Mutations in an antibody Fv against a Capnocytophaga lipocalin-like domain-containing protein

The target was a lipocalin-like domain-containing protein from Capnocytophaga: MRKLVGLAAVLALMGACSKKNASLEGNWKIGTITVNGKTQPLDDCTQKTYLSFGKDSITYHSFVAFDNCKENISSLAYVATSDSIKVTNELKRIERSHYQIKGDTLTITDEAEIRGQKLVSKVKLIRMTSDK

Starting Fv (chains prefixed H: and L:, target residues unprefixed, each chain numbered sequentially): VH: QVQLVQSGAEVKKPGASVKVSCKASGYGLIGPSIHWVRQAPGQGLEWMGYIDRLTGGAKYNEKFRGKATMTSDTSASTAYMELSSLRSDDTAVYYCARGIFQMLILFYWGQGTTVTVSS VL: DIVMTQSPSTLSASVGDRVTITCKASQDINEYLAWYQQKPGKAPKLLISDADILLSGVPSRFSGSGSGTEFTLTISSLQPDDFATYFCQQYLKSPATFGQGTKLEIK

Predicted structure:
């Protein structure tokens, strides 16, 4: 009796104590893209792009200019830590992106190296508000 | 590491078609678009269009609409470009390249695929 | 379509020279201009974004400038590795368009 009550209480406290300051889950509208600190142009359709983070998947809601901004949807599985998002690509490699949530802003950072040149891309996304 | 690996060189006769592949690695969360760029022998670079590998949506330079068809296979992480009704002036090196989202600046390039059209 | 016009088409120069390549856009493209270097048999390599931002690993002798419709690429002291073809590209609007190229040859 005491052990079962203690276990349930510990699990409840661990759940409450492990509450995240911010959560990836939700809808995030593309705001700005920078490459090596320089803001990049986005067309009006691409500007409507948003990412929907579920429990274990990211859904891309892309909008295509040549098709009158028609929405195109695709998904991929992910696992997140406190500062990283990991996906497994088709070559069975784990792709890792750093992320940070501050208020209603999600910043995703990707780094790449091409022919000895480092490219740092940052995407800032804004949490889309929803009516209760 | 981002890598773009293209299929090998092709020799074709006029009237045939060819399908060039571009296997892309290094997923970004920023939805990769695969662009296609043509370079005829001794000539400059021509942007042909891009395809969103995740959605299959494509945007064409109108100069190449009807000549080129861009597709993707997300299960194989591969984009394709098919050229139809080949003529001798379709002889060129065809590059795939990657930007970020639908941006038109090309950060990462494949090695190129030479297509030769001759009788 | 935005037409990109490079000059000169061919440039002969010696090691140590300062060279300048000009790119003109048919419409205002703000700063959305890239420069690429291409050596024979190789894919183009992005050197400069946003008209004047050198990518990491590009030698500091390369510089870009300009905005609006006129842009320049400058190599302050030409090295043997710099003999190549150079392309400008606008990336403000679809279709993306390239200049016709400038072949930089050893004199």
């Amino acid at each position: 009796m005491r052990k079962l009550v203690g276990l349930a209480a510990v699990l409840a406290l661990m759940g409450a104590c492990s509450k995240k300051n911010a959560s990836l889950e939700g809808n995030w509208k593309i705001g700005t893209i920078t490459v090596n600190g320089k803001t990049q142009p986005l067309d009006d359709c691409t500007q409507k792009t948003y990412l929907s983070f579920g429990k274990d998947s990211i859904t891309y809601h892309s909008f295509v200019a040549f098709d009158n901004c028609k929405e195109n949807i695709s998904s991929l599985a992910y696992v997140a830590t406190s500062d990283s998002i990991k996906v497994t690509n088709e070559l069975k490699r784990i792709e890792r992106s750093h992320y940070q949530i501050k208020g209603d802003t999600l910043t995703i950072t990707d780094e790449a190296e091409i022919r000895g040149q480092k490219l740092v891309s940052k995407v800032k996304l804004i949490r889309m508000t929803s009516d209760k | 590491q981002v890598q773009l690996v293209q299929s090998g060189a092709e020799v074709k006769k006029p009237g045939a078609s060819v399908k060039v592949s571009c296997k892309a690695s290094g997923y970004g969360l920023i939805g990769p678009s695969i662009h296609w760029v043509r370079q005829a022998p001794g000539q400059g670079l021509e942007w042909m269009g891009y395809i969103d590998r995740l959605t299959g949506g494509a945007k064409y330079n109108e100069k190449f609409r009807g000549k080129a068809t861009m597709t993707s296979d997300t299960s194989a992480s591969t984009a394709y470009m098919e050229l139809s009704s080949l003529r001798s002036d379709d002889t060129a090196v065809y590059y795939c390249a990657r930007g970020i989202f639908q941006m038109l600046i090309l950060f990462y390039w494949g090695q190129g695929t030479t297509v030769t059209v001759s009788s | 379509d935005i037409v990109m016009t490079q000059s000169p088409s061919t440039l002969s120069a010696s090691v140590g020279d300062r060279v300048t390549i000009t790119c003109k856009a048919s419409q205002d493209i703000n700063e959305y201009l890239a420069w690429y270097q291409q050596k024979p048999g190789k894919a183009p390599k992005l050197l400069i974004s946003d008209a004047d931002i050198l990518l990491s690993g590009v030698p500091s002798r390369f510089s870009g400038s300009g905005s609006g419709t006129e842009f320049t690429l400058t190599i302050s002291s030409l090295q043997p590795d710099d003999f190549a073809t150079y392309f400008c590209q606008q990336y403000l609007k679809s279709p993306a368009t390239f200049g016709q190229g400038t072949k930089l040859e050893i004199k």

All structures and binding effects below came from computation, with none measured at the bench.

1. The H:L54T/L:Y32F variant was predicted to bind less avidly than the parent sequence, here the starting Fv. H:Leu54 in CDR-H2 had rested against target Tyr60 and Leu76, and L:Tyr32 in CDR-L1 against Gln40 and Pro41. Threonine offers less hydrophobic surface and phenylalanine lacks the hydroxyl, but the variant could not be placed reliably, so the cause stayed open.

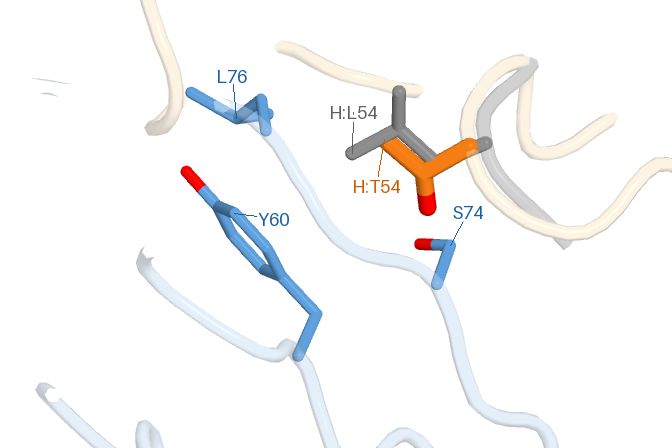
H:L54T overlaid on the parent's pose, with the old side chain gray, the new one orange, and target Tyr60, Ser74 and Leu76 blue. Here and below, any dashes link polar atoms that lie close in one sampled model; a bond that most other predictions lack is treated as absent in the text.

2. Relative to the parent sequence, H:G28W/H:I100Y made the modelled interaction weaker. H:Gly28 in CDR-H1 had grazed target Tyr60 and Asp110, while H:Ile100 in CDR-H3 lay against Ile33. Two large rings may have crowded these sites, though there was no dependable structure to confirm it.

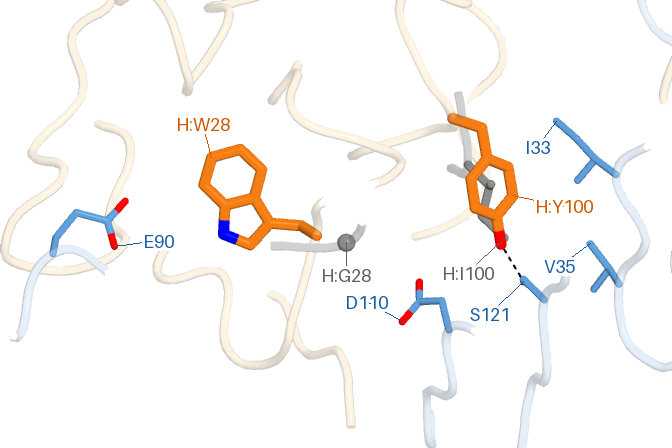
H:G28W/H:I100Y with target Ile33, Val35, Glu90, Asp110 and Ser121.

3. With H:I100V/H:M103Y, the complex was predicted to weaken. Both original CDR-H3 residues had touched target Ile33, and H:Met103 also reached Gln40. Shortening one while giving the other a rigid ring may have spoiled their shared fit, but the binding pose was again uncertain.

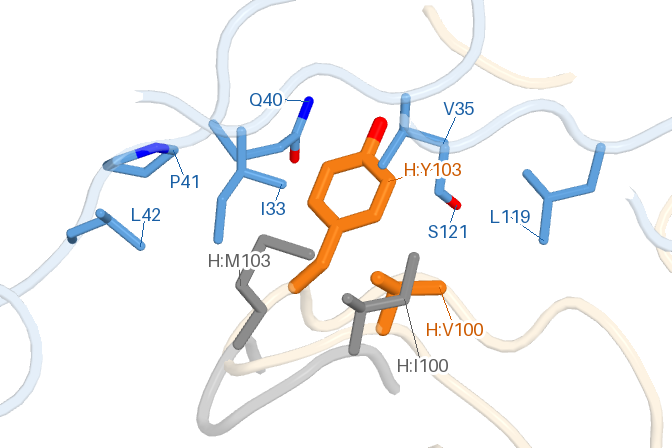
H:I100V/H:M103Y with target Ile33, Val35, Gln40 and Leu119.

4. Checked in silico, H:M103L looked like a large upgrade. Leucine covered the same target residues as methionine, Ile33 and Gln40. Elsewhere, H:Gln102 gained a hydrogen bond to Thr46, H:Thr55 met Ser74, and H:Lys59 met Val64. Leucine is less flexible than methionine and smaller than tyrosine, so it plausibly seated the loop better. This variant became the parent sequence.

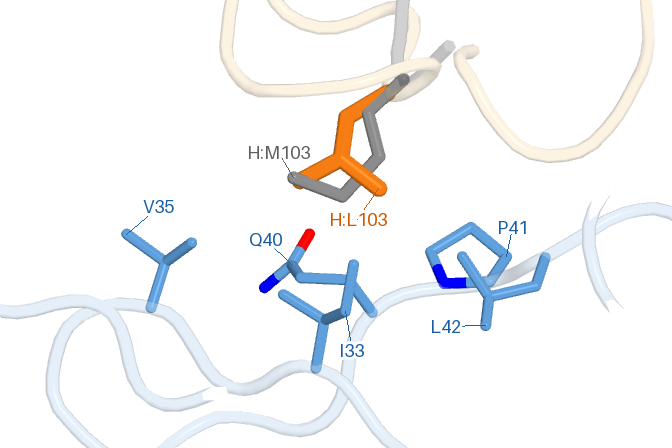
H:M103L with target Ile33, Val35, Gln40, Pro41 and Leu42.

5. The H:Y50W/H:Y108I variant was expected to bind far less avidly than the parent sequence. Tryptophan in CDR-H2 made fuller contact with target Val64, but neighbouring H:Lys59 lost both Val64 and its salt bridge to Asp43. In CDR-H3, H:Tyr108 had spanned Ile114 and Leu119, whereas isoleucine reached only Ile114. Either displacement of the lysine or loss of the broad ring could have been responsible.

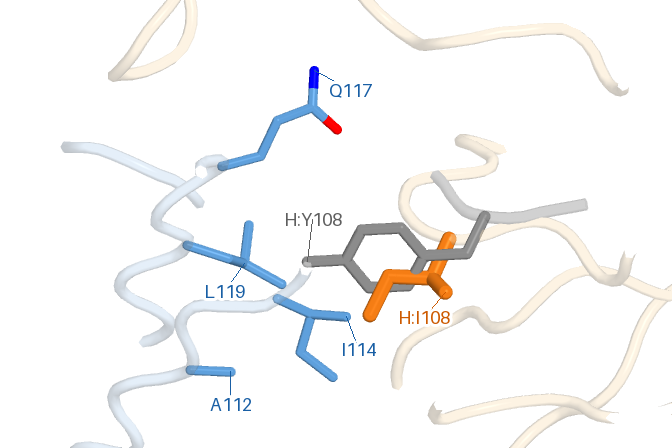
H:Y108I with target Ala112, Ile114, Gln117 and Leu119.

6. Compared with the parent sequence, H:I30F/H:K59E made the computed interaction stronger. In CDR-H1, H:Ile30 had touched target Ile108, Asp110 and Val123. Phenylalanine kept Ile108 and Val123, added Leu51 and Leu125, and hydrogen-bonded to Asp110 through its backbone, suggesting a better-filled hydrophobic pocket. In CDR-H2, glutamate gave up lysine's Asp43 salt bridge and Val64 contact, instead lying against Ala65 and Phe66 and hydrogen-bonding to their backbone. H:Arg65 also gained a salt bridge to Asp67. Credit could not be divided in this trial, and both mutations were carried forward.

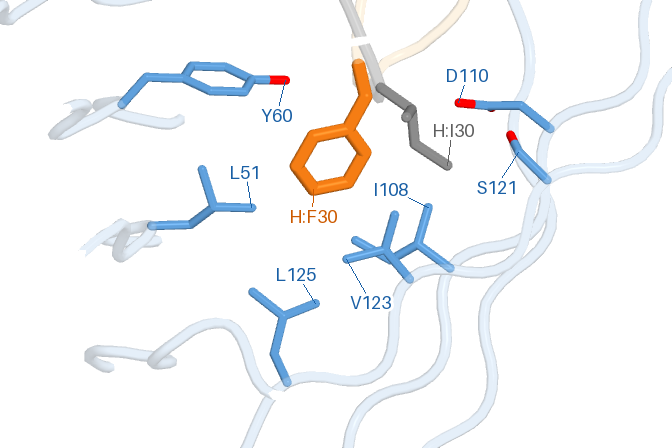
H:I30F with target Leu51, Ile108, Asp110, Val123 and Leu125.

7. Owing to H:P32R/L:I53T, the modelled complex strengthened. Neither original residue had made a lasting target contact. H:Arg32 in CDR-H1 formed salt bridges with target Glu90 and Glu95, while L:Thr53 in CDR-L2 only brushed Lys38. Pairing a long cationic side chain with two acids seemed the likelier source of the gain, although it was never tested alone. H:Thr55 lost its contacts with Ser62, Asn72 and Ser74 along the way. Both mutations joined the parent sequence.

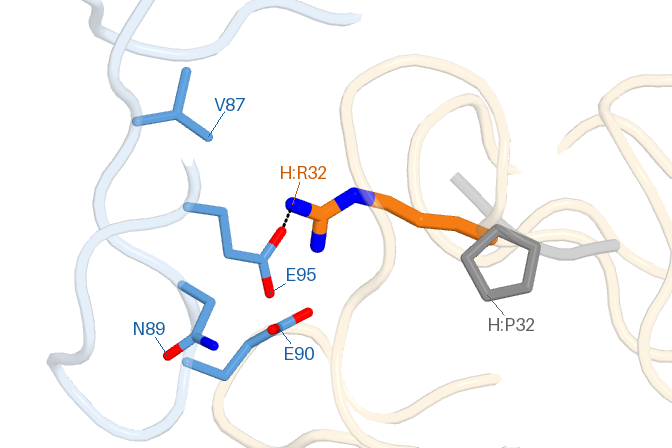
H:P32R with target Val87, Asn89, Glu90 and Glu95.

8. In silico, H:Y27H/L:L92V looked like a wash. H:Tyr27 in CDR-H1 had lain against target Glu111 and Ala112 and hydrogen-bonded to the Leu119 backbone; histidine merely skimmed Glu95. In CDR-L3, leucine and valine both made only glancing contact with Pro41. The tyrosine's contacts apparently counted for little, and the parent sequence was retained.

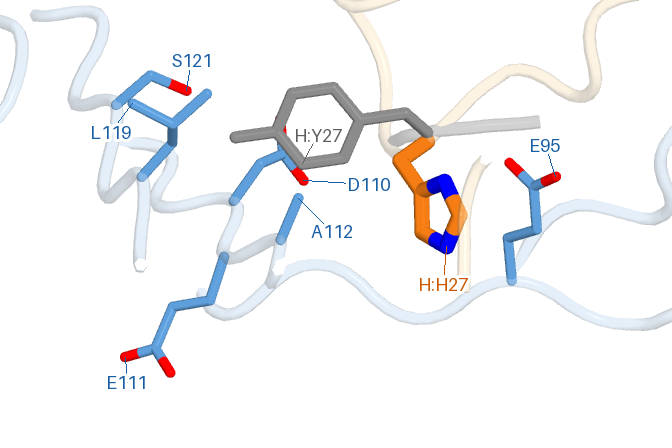
H:Y27H with target Glu95, Glu111, Ala112 and Leu119.

9. The H:E59K variant was predicted to bind less avidly than the parent sequence. This reversion replaced a like-charge approach to target Asp43 with a salt bridge, which would ordinarily look attractive. However, the side chain moved from Phe66 to Val64, and framework H:Tyr60 lost Phe66 too. Glutamate's fit against the Phe66 loop may have mattered more than the charge pairing.

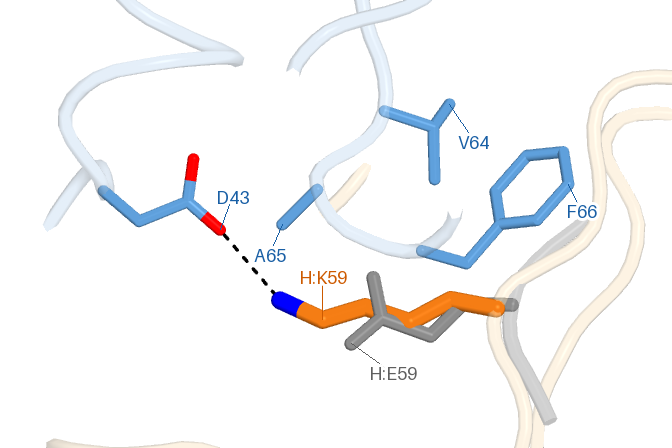
H:E59K with target Asp43, Val64, Ala65 and Phe66.

10. Relative to the parent sequence, H:E59Y made the predicted interaction much weaker. Tyrosine removed the negative charge near target Asp43 and touched both Val64 and Phe66. Yet Phe66 changed partners, leaving H:Tyr60 and H:Arg65 for H:Tyr50 and L:Ser94. The bulky ring probably disturbed how this loop sat on the antibody, so simply touching Phe66 was not enough.

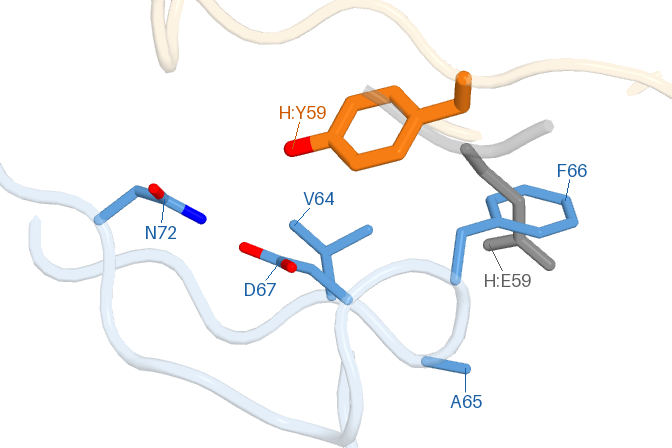
H:E59Y with target Val64, Ala65, Phe66, Asp67 and Asn72.

11. With L:Y32M/L:L55S, the computed complex weakened sharply. L:Tyr32 had covered target Gln40 and Pro41, but methionine kept only Pro41. In CDR-L2, L:Leu55 had leaned on Gln117, which serine hardly reached. H:Tyr60 also came away from Phe66, and H:Phe101 from Ser62. Both mutations reduced light-chain packing, so either could have contributed.

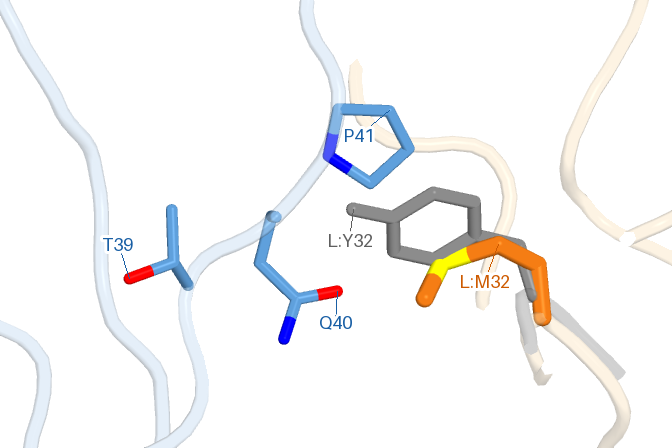
L:Y32M with target Thr39, Gln40 and Pro41.

12. Checked computationally, H:E59K/L:Y32F looked like a downgrade. Lysine bridged to target Asp43 and exchanged Phe66 for Ala65, while phenylalanine preserved tyrosine's contacts with Gln40 and Pro41. Elsewhere, H:Arg32 lost its Glu95 salt bridge and H:Gln102 its hydrogen bond to the Phe63 backbone. Since H:E59K was unfavorable alone, the result did not establish a need for the tyrosine hydroxyl.

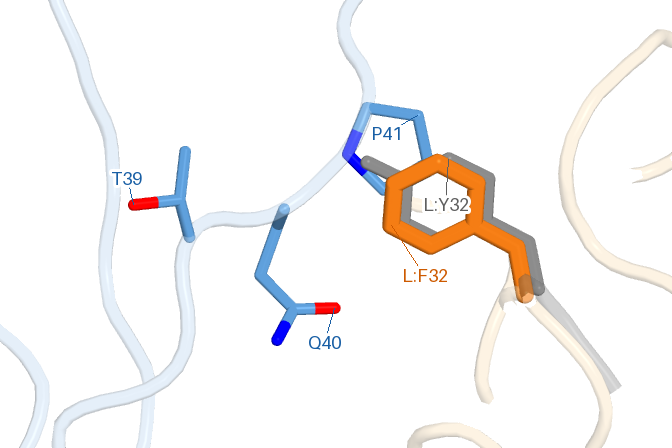
L:Y32F with target Thr39, Gln40 and Pro41.

13. The H:G31D/H:E59K variant was expected to bind less avidly than the parent sequence. Neither H:Gly31 nor its replacement in CDR-H1 engaged the target consistently. Lysine again left target Phe66 and paired with Asp43, and H:Arg32 again lost Glu95. The lysine could have accounted for the decline, leaving the effect of the aspartate unresolved.

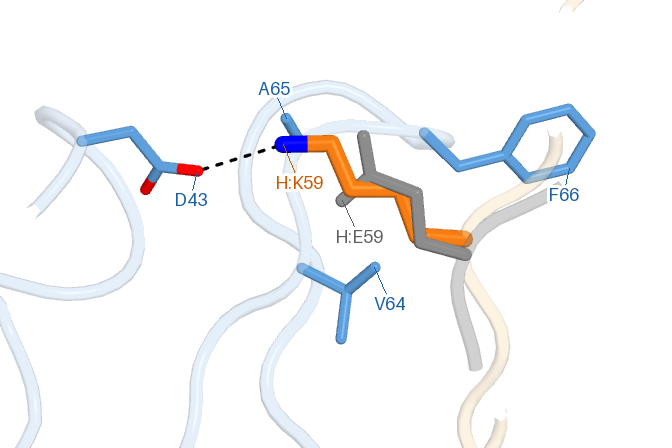
H:E59K with target Asp43, Val64, Ala65 and Phe66.

14. Against the parent sequence, H:L54W/L:S56N made the modelled interaction weaker. Tryptophan retained leucine's contacts with target Tyr60 and Leu76 and its backbone hydrogen bond to Ser74, and added Ile58. In CDR-L2, serine's hydrogen bond to the Lys118 backbone gave way to one from asparagine's backbone to Gln117. H:Leu29 lost Val87, but with gains as well as losses, the contacts gave no clear explanation.

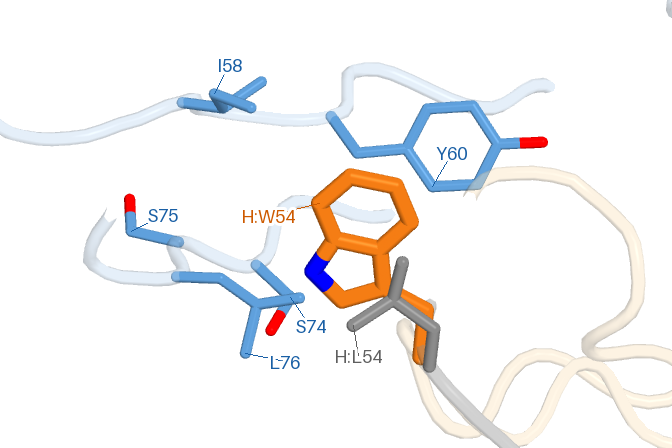
H:L54W with target Ile58, Tyr60, Ser74 and Leu76.

15. Owing to H:Q102L, the complex was predicted to weaken greatly. H:Gln102 in CDR-H3 had hydrogen-bonded to target Thr46 and the Phe63 backbone. Leucine still touched Thr46 but could form neither bond, and adjacent H:Phe101 lost Thr46 and Ser62. The amide most likely anchored this part of the loop in a way that a similarly sized hydrocarbon could not.

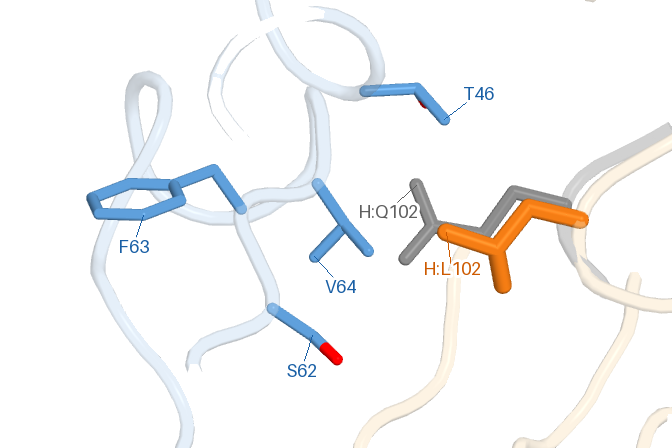
H:Q102L with target Thr46, Ser62, Phe63 and Val64.

16. In silico, H:Y27A came out about level with the parent sequence. Removing the ring gave up target Glu111, Ala112 and the Leu119 hydrogen bond, while the alanine backbone bonded to Glu95. As with histidine, this suggested a dispensable side chain. H:Leu29 also lost its backbone hydrogen bond to Asp110 at no evident net cost. The mutation was not kept.

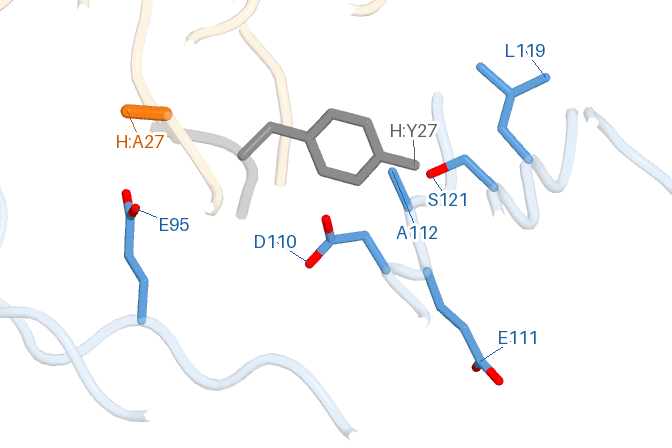
H:Y27A with target Glu95, Asp110, Glu111, Ala112 and Leu119.

The best design overall came from trial 7 and carried H:I30F/H:P32R/H:K59E/H:M103L/L:I53T. It was predicted to bind far better than the starting Fv, with a confidently modelled interface.

Final Fv: VH: QVQLVQSGAEVKKPGASVKVSCKASGYGLFGRSIHWVRQAPGQGLEWMGYIDRLTGGAEYNEKFRGKATMTSDTSASTAYMELSSLRSDDTAVYYCARGIFQLLILFYWGQGTTVTVSS VL: DIVMTQSPSTLSASVGDRVTITCKASQDINEYLAWYQQKPGKAPKLLISDADTLLSGVPSRFSGSGSGTEFTLTISSLQPDDFATYFCQQYLKSPATFGQGTKLEIK

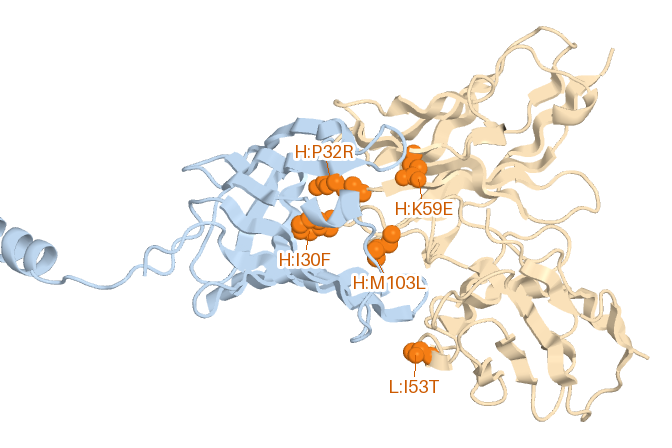
The whole final complex, with the target pale blue, the binder pale orange, and side chains that differ from the start as orange spheres.

For this target, the predictions favored an interface led by the heavy chain, with hydrophobic packing supported by specific polar contacts. Single mutations gave the clearest preferences: compact H:Leu103 against target Ile33 and Gln40, the hydrogen-bonding amide of H:Gln102 at Thr46 and Phe63, and H:Glu59 beside Phe66. Paired mutations supported, less directly, aromatic H:Phe30 among Leu51, Ile108 and Val123, and cationic H:Arg32 next to Glu90 and Glu95. H:Leu29, H:Phe101 and H:Phe107 supplied further hydrophobic packing but were never varied, while H:Tyr27 tolerated smaller replacements.

The predictions argued against leucine in place of H:Gln102 and against lysine or tyrosine in place of H:Glu59, even with an Asp43 salt bridge on offer for lysine. On the weaker evidence of paired changes, they also favored keeping rings at H:Tyr108 and L:Tyr32, retaining aliphatic H:Leu54, H:Ile100 and L:Leu55, and avoiding bulk at H:Gly28.